# Reading a minibinder's interface with autophagy-related protein 8e

The starting design was a 66-residue minibinder that laid its first strand alongside a strand of its target, autophagy-related protein 8e. All structures and changes in binding described here came from computation, not experiment.

Target sequence: MNKGSIFKMDNDFEKRKAEAGRIREKYPDRIPVIVEKAEKSEVPNIDKKKYLVPSDLTVGQFVYVIRKRIKLSAEKAIFIFVDNVLPPTGELMSSVYEDKKDEDGFLYITYSGENTFGASSI

Starting design: DEEEREWIHIFKFYKPGKDKGEKPELNIFDRDEILKENGEIDFEKIKKEYLSDEENFEEVKKYFLQ

Structure prediction before any mutation:
């Protein structure tokens, strides 16, 4: 079950679950998110994978954060995906978390320069 | 500890508009944007650049001093 995520390859389930549990206990009003680049996307790599996200941040606002960290040019688009599905930009990250969190307690998000990530994961 | 320092904390705060009738400004920043070169939190930068007043300063301190 670790395929498709470098974080899952580098950290076994028990370690991931223990870490998510500790961070959730310390910051119960925050969402623990793992951010990774889509394998074949041409956009810049992100320098950090682990994000603590306010519960009232929208998907679109989180995209803004990712854009700043990868220093993406304003004319270039990026999209984020959860389970290969593009969530609406107005949706709350807390709602995405409740619906799509992994069994280990993290929310896994992939970013890409293309809005058709689901088609490329086959 | 070291594990927690690998986490990027994102903050979202609204500050009041500067003039009556102005919409509140939304400020979204992360931990790295508010660090001094020595790695310590720059609370003066937070107050000056991201908060329009003292309103949310104690809230931000709470997240860094835990």
């Amino acid at each position: 079950m670790n395929k498709g995520s470098i974080f899952k390859m580098d950290n076994d389930f028990e370690k991931r679950k223990a870490e998510a549990g500790r961070i959730r206990e310390k910051y119960p009003d925050r969402i623990p998110v793992i951010v990774e680049k889509a394998e074949k996307s041409e956009v810049p790599n992100i320098d950090k994978k682990k994000y603590l996200v306010p519960s009232d941040l929208t998907v679109g606002q989180f995209v803004y954060v990712i854009r700043k960290r990868i220093k993406l040019s304003a004319e270039k688009a990026i999209f984020i995906f959860v389970d290969n599905v593009l969530p609406p930009t107005g949706e709350l990250m807390s709602s995405v978390y409740e619906d799509k969190k992994d069994e280990d307690g993290f929310l896994y998000i992939t970013y890409s320069g293309e809005n058709t990530f689901g088609a490329s994961s086959i | 500890d070291e594990e927690e320092r690998e986490w990027i904390h994102i903050f979202k705060f609204y500050k009041p508009g500067k003039d009556k009738g102005e919409k509140p400004e939304l400020n979204i920043f992360d931990r790295d944007e508010i660090l001094k070169e020595n790695g310590e939190i720059d609370f003066e930068k937070i107050k000056k650049e991201y908060l329009s007043d003292e309103e949310n300063f104690e809230e931000v301190k709470k997240y860094f001093l835990q």

The binder's I8 and I10 made backbone hydrogen bonds to the target strand, while W7 nestled among target residues including I23, P32, L52 and F106. On either side, acidic binder residues met target lysines and arginines. Each mutant was built from, and compared with, the best design up to that point: the parent sequence.

## The periphery and the first helix

D19G/E58K left computed binding about the same, and the parent sequence stayed. Neither the loop position 19 nor position 58 in the third helix had a steady target contact, before or after.

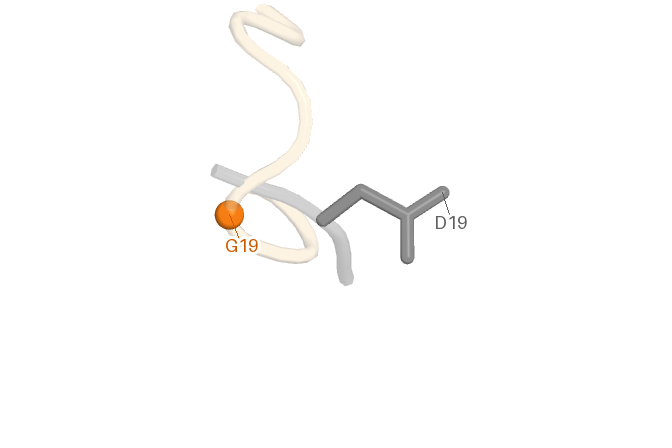
D19G, with no target residue near enough to draw; close-ups show old side chains in gray, new ones in orange and target residues in blue. Only one of the repeated predictions is pictured each time, with dashes for its possible hydrogen bonds; only those that persist from model to model count as bonds in the text.

E3A/F29M also made little difference to predicted affinity and was not kept. In the first helix, alanine gave up a salt bridge to target R22 but removed a negative charge near target E19, effects that may have cancelled. Position 29, on the second strand, only grazed target K68 with either side chain.

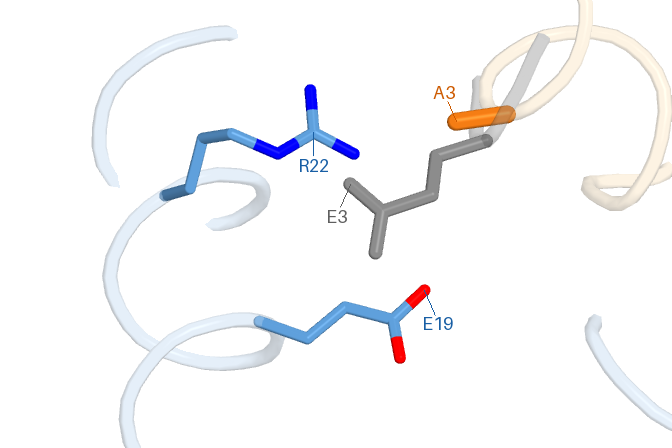
E3A beside target E19 and R22.

## The paired strand and its charged flanks

I10Y/Q66M was predicted to bind more weakly. I10 had rested against target Y51, P54, F62 and V65, whereas the terminal Q66 hardly reached the target. The mutant could not be placed reliably, so it is only an inference that tyrosine was too bulky for that hydrophobic pocket.

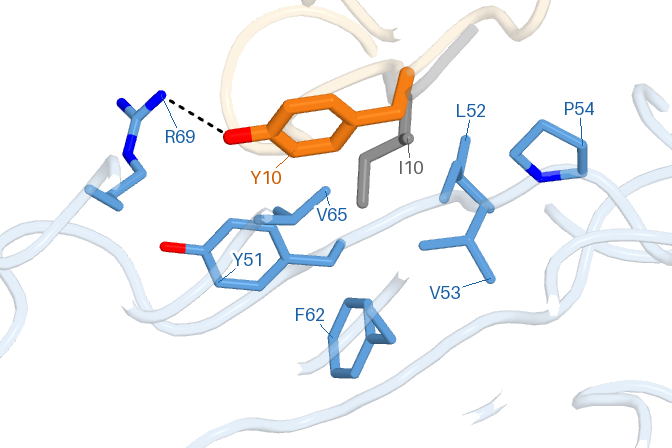
I10Y among target Y51, P54, F62 and V65.

E4K/F29L/S52K was predicted to bind more tightly and became the parent sequence. Position 4 in the first helix lost its salt bridge to target K26, but the binder's E3 took over that partner and no longer sat close to target E19. L29 still only brushed target K68, and the binder's loop position 52 made no steady contact. The rearranged charges may have helped, though no replacement was tested alone.

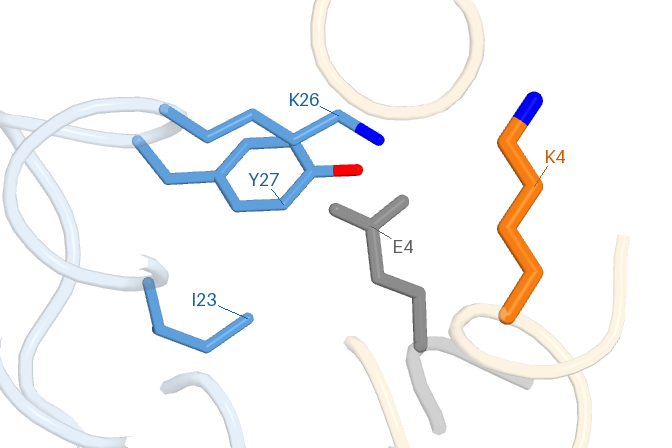
E4K near target I23, K26 and Y27.

With K4E/R5N/N38D, computed binding went down. E4 regained target K26 and hydrogen-bonded to target Y27, while the binder's E3 and E59 lost salt bridges to target K26 and R30, respectively. Neither N5 in the first helix nor D38 in a loop held a steady contact. The lost pairings may have outweighed the new ones.

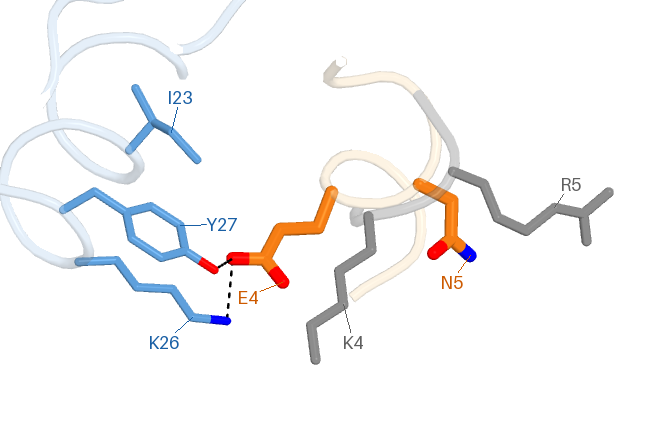
K4E/R5N with target I23, K26 and Y27.

W7D/I8F/I10W was predicted to destabilize the complex severely. No dependable binding arrangement emerged. Aspartate replaced the large ring that had filled one hydrophobic pocket, and two bulky aromatics replaced the paired strand's isoleucines. Any of the three could have spoiled the fit.

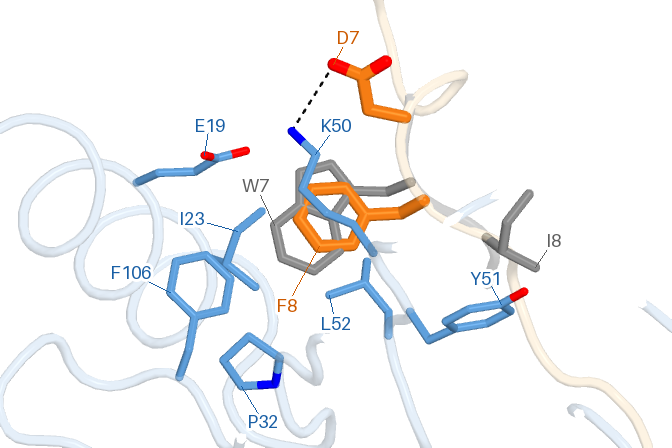
W7D/I8F amid target I23, P32, K50, Y51, L52 and F106.

Predicted affinity was lower for D1G/E3W/K12S. Tryptophan traded E3's salt bridges with target R22 and K26 for contact with target Y27. On the first strand, serine barely reached target P54 and D56, where K12 had supplied packing, a hydrogen bond and a salt bridge. Both losses are plausible causes; position 1 had no steady contact either way.

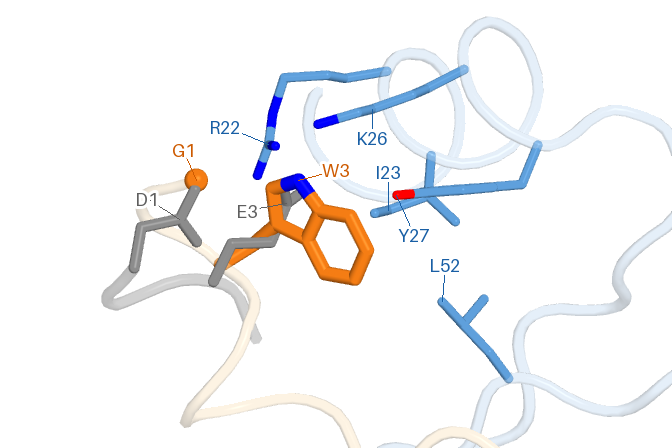
E3W/D1G with target R22, K26 and Y27.

## The second strand and the loop beyond it

K4E/D32A was predicted to bind far better and became the new parent sequence. E4 again paired with target K26, and the binder's I10 gained contact with target L57. In the loop after the second strand, A32 gave up a salt bridge to target R69. Since K4E had also appeared in a losing mutant, D32A may have mattered, but the contacts do not explain so large a gain.

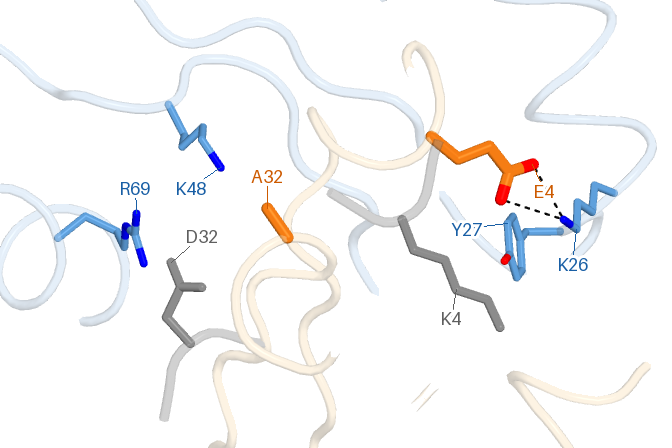
K4E/D32A with target K26, Y27, K48 and R69.

P24S/D30G sent computed binding sharply down, leaving the binder's placement uncertain. D30, on the second strand, had formed salt bridges with target K48 and R69, which glycine cannot do. P24 had only skimmed target Q61, although losing a proline could have loosened its loop.

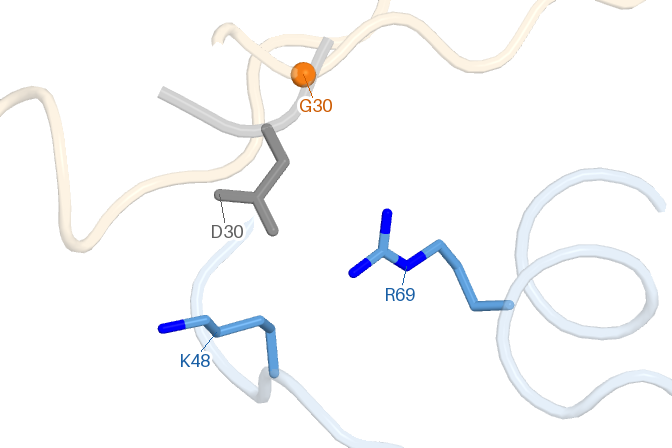
D30G beside target K48 and R69.

R31Y/E58K was predicted to stabilize the complex, and both replacements were carried forward. The loop residue R31 had hydrogen-bonded to target Y27 but held a positive charge near target K26. Tyrosine only brushed Y27, which now engaged the binder's E4. K58 had no steady contact, so relief of repulsion at position 31 is a reasonable, unproven explanation.

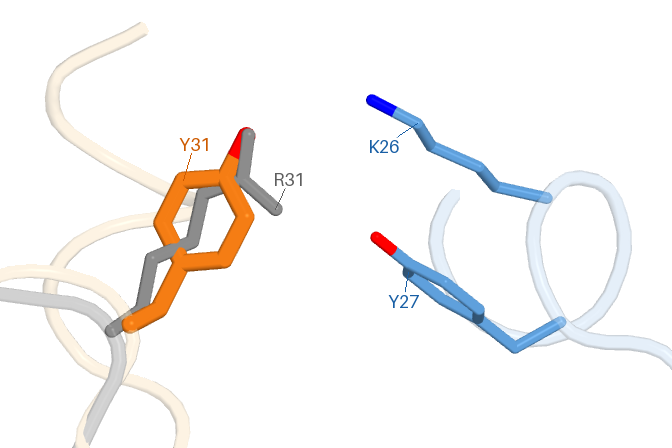
R31Y near target K26 and Y27.

## The third helix and the neighboring strands

F11L/Y63S was predicted to bind much more weakly. F11 on the first strand and Y63 on the third helix had both leaned on target R30, with Y63 also hydrogen-bonding to it and touching target Y27. Smaller side chains probably covered this patch poorly, though there was no reliable structure to check.

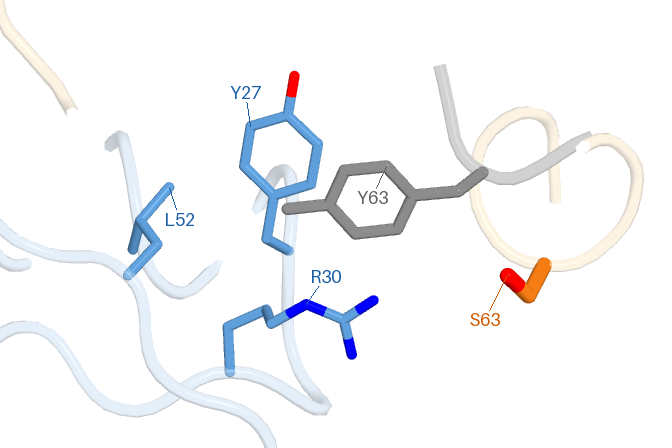
Y63S with target Y27, R30 and L52.

For E4D/H9V/A32D, predicted affinity fell. D4 formed salt bridges with target R22 and K26 but let go of target Y27. On the first strand, V9 kept target L52 and likewise lost Y27. The restored D32 did not recover its earlier salt bridge. Reduced packing around Y27 may have been the cost, despite a new hydrogen bond to it from the binder's Y31.

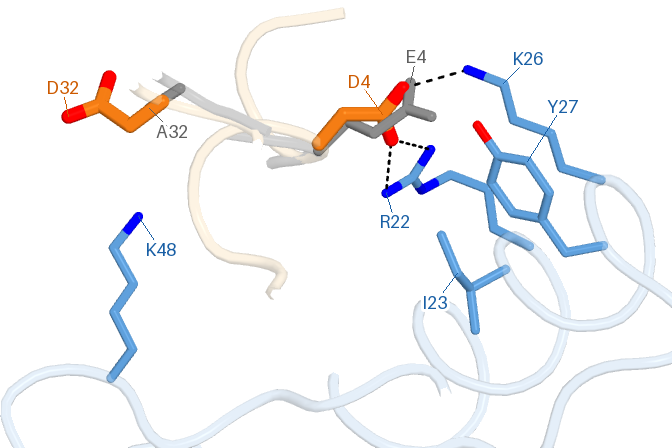
E4D/A32D with target R22, K26, Y27 and K48.

I10K/Y63L was predicted to bind far worse, and its position on the target was unresolved. I10 had sat against target P54, L57, F62 and V65, an unfavorable place to bury a charge. Leucine at 63 also removed the ring and hydroxyl that had met target Y27 and R30. Either replacement could have been responsible.

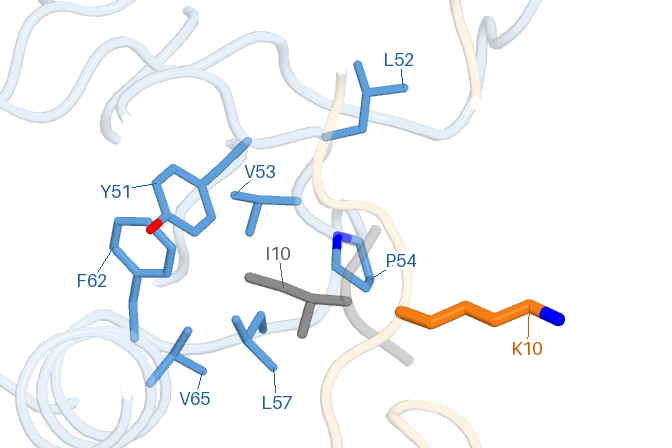
I10K among target P54, L57, F62 and V65.

With D30P/F64S, computed binding dropped steeply, again without a trustworthy structure. Proline could not reproduce D30's salt bridges to target K48 and R69, and it tends to disrupt strands. F64 had scarcely touched target Y27, but may have supported the binder's fold from the third helix.

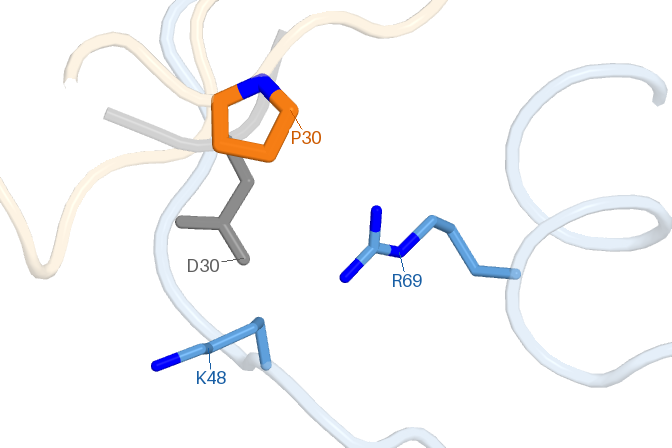
D30P beside target K48 and R69.

## Along the first strand

H9V/G39E/L65N was predicted to destabilize the complex greatly. The binder shifted: V9 only grazed target R30 and L52, E3 lost its salt bridge to target R22, and the loop residue E39 made a backbone hydrogen bond to target K26. Position 65 in the third helix had no steady contact. This loss exceeded that of the earlier H9V mutant, suggesting that the accompanying replacements mattered.

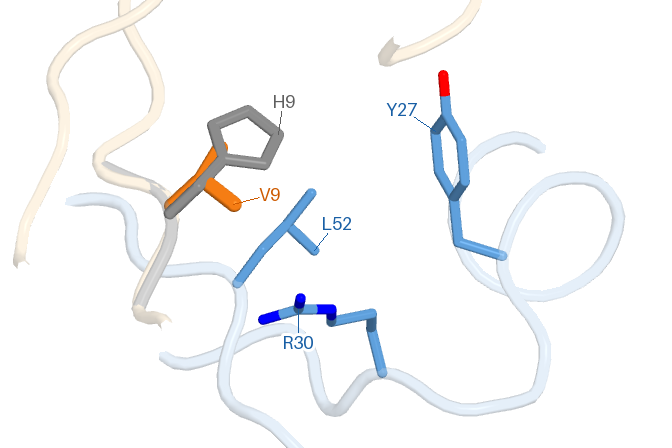
H9V with target Y27, R30 and L52.

R5N/K12P/L65N had lower predicted affinity. N5 preserved a backbone hydrogen bond to target K48, and N65 stayed off the interface. Proline touched target P54 but lost K12's packing and hydrogen bonds around target D56, L57 and Q61. The binder's neighboring I10 and F11 also lost contacts, consistent with a disturbed strand.

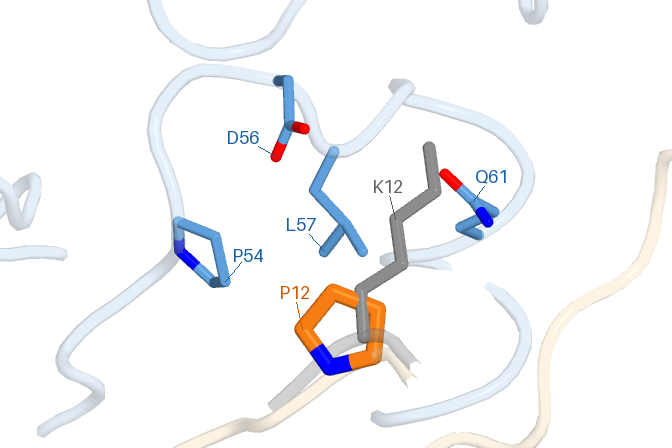
K12P near target P54, D56, L57 and Q61.

W7F/L26Y was predicted to bind much worse. Phenylalanine retained most of W7's partners but no longer reached target P32. On the second strand, L26 had lain against target L57, Q61 and Y64, whereas tyrosine made only glancing contact with Q61. An underfilled pocket, an uncovered hydrophobic patch or both could account for the drop.

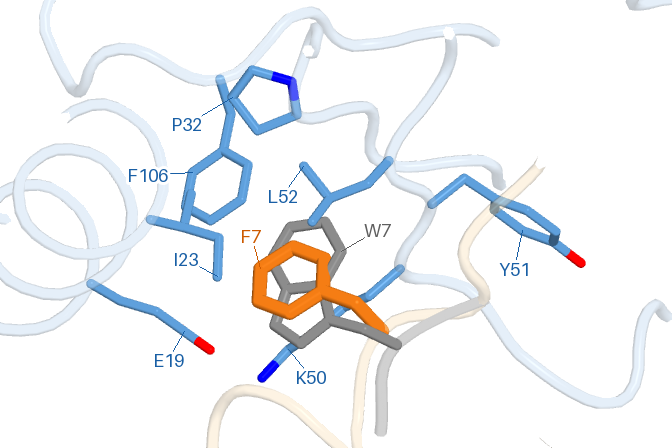
W7F amid target I23, P32, K50, L52 and F106.

## What this target wants from a binder

The best design carried F29L/R31Y/D32A/S52K/E58K, with position 4 back at its original glutamate. It was predicted to bind far more tightly than the start, and its interface was modelled with confidence.

Final design: DEEEREWIHIFKFYKPGKDKGEKPELNILDYAEILKENGEIDFEKIKKEYLKDEENFKEVKKYFLQ

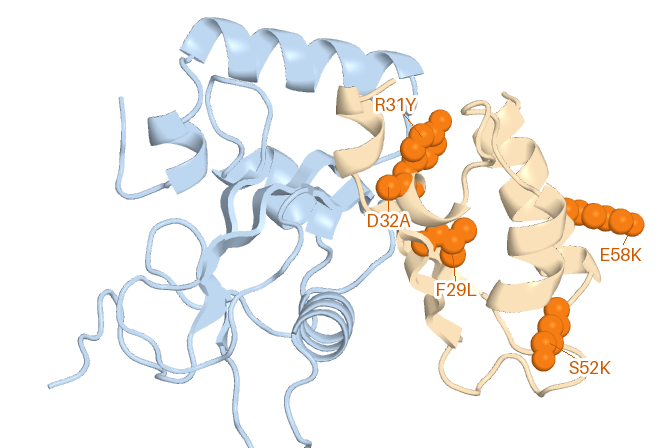
The final complex, with the target in pale blue, the binder in pale orange and side chains that differ from the start as orange spheres.

The predictions favor a binder that pairs with the target strand through I8 and I10 and fills two hydrophobic pockets, with tryptophan at 7 and a compact aliphatic side chain at 10. Around that core, they favor H9 and Y63 against target Y27, F11 and Y63 against target R30, a long lysine at 12 reaching target D56 and Q61, and leucine at 26. Aspartate at 30 suits target K48 and R69, and glutamates in the first helix suit the basic residues nearby, although those at 3 and 4 were not indispensable.

More salt bridges did not always mean better computed binding: the best design had uncharged residues at 31 and 32. The predictions argue against shrinking W7, placing charge or aromatic bulk at 10, putting proline in the strands, or stripping the aromatics from the third helix. Because every mutant combined replacements, each single-position preference remains an inference.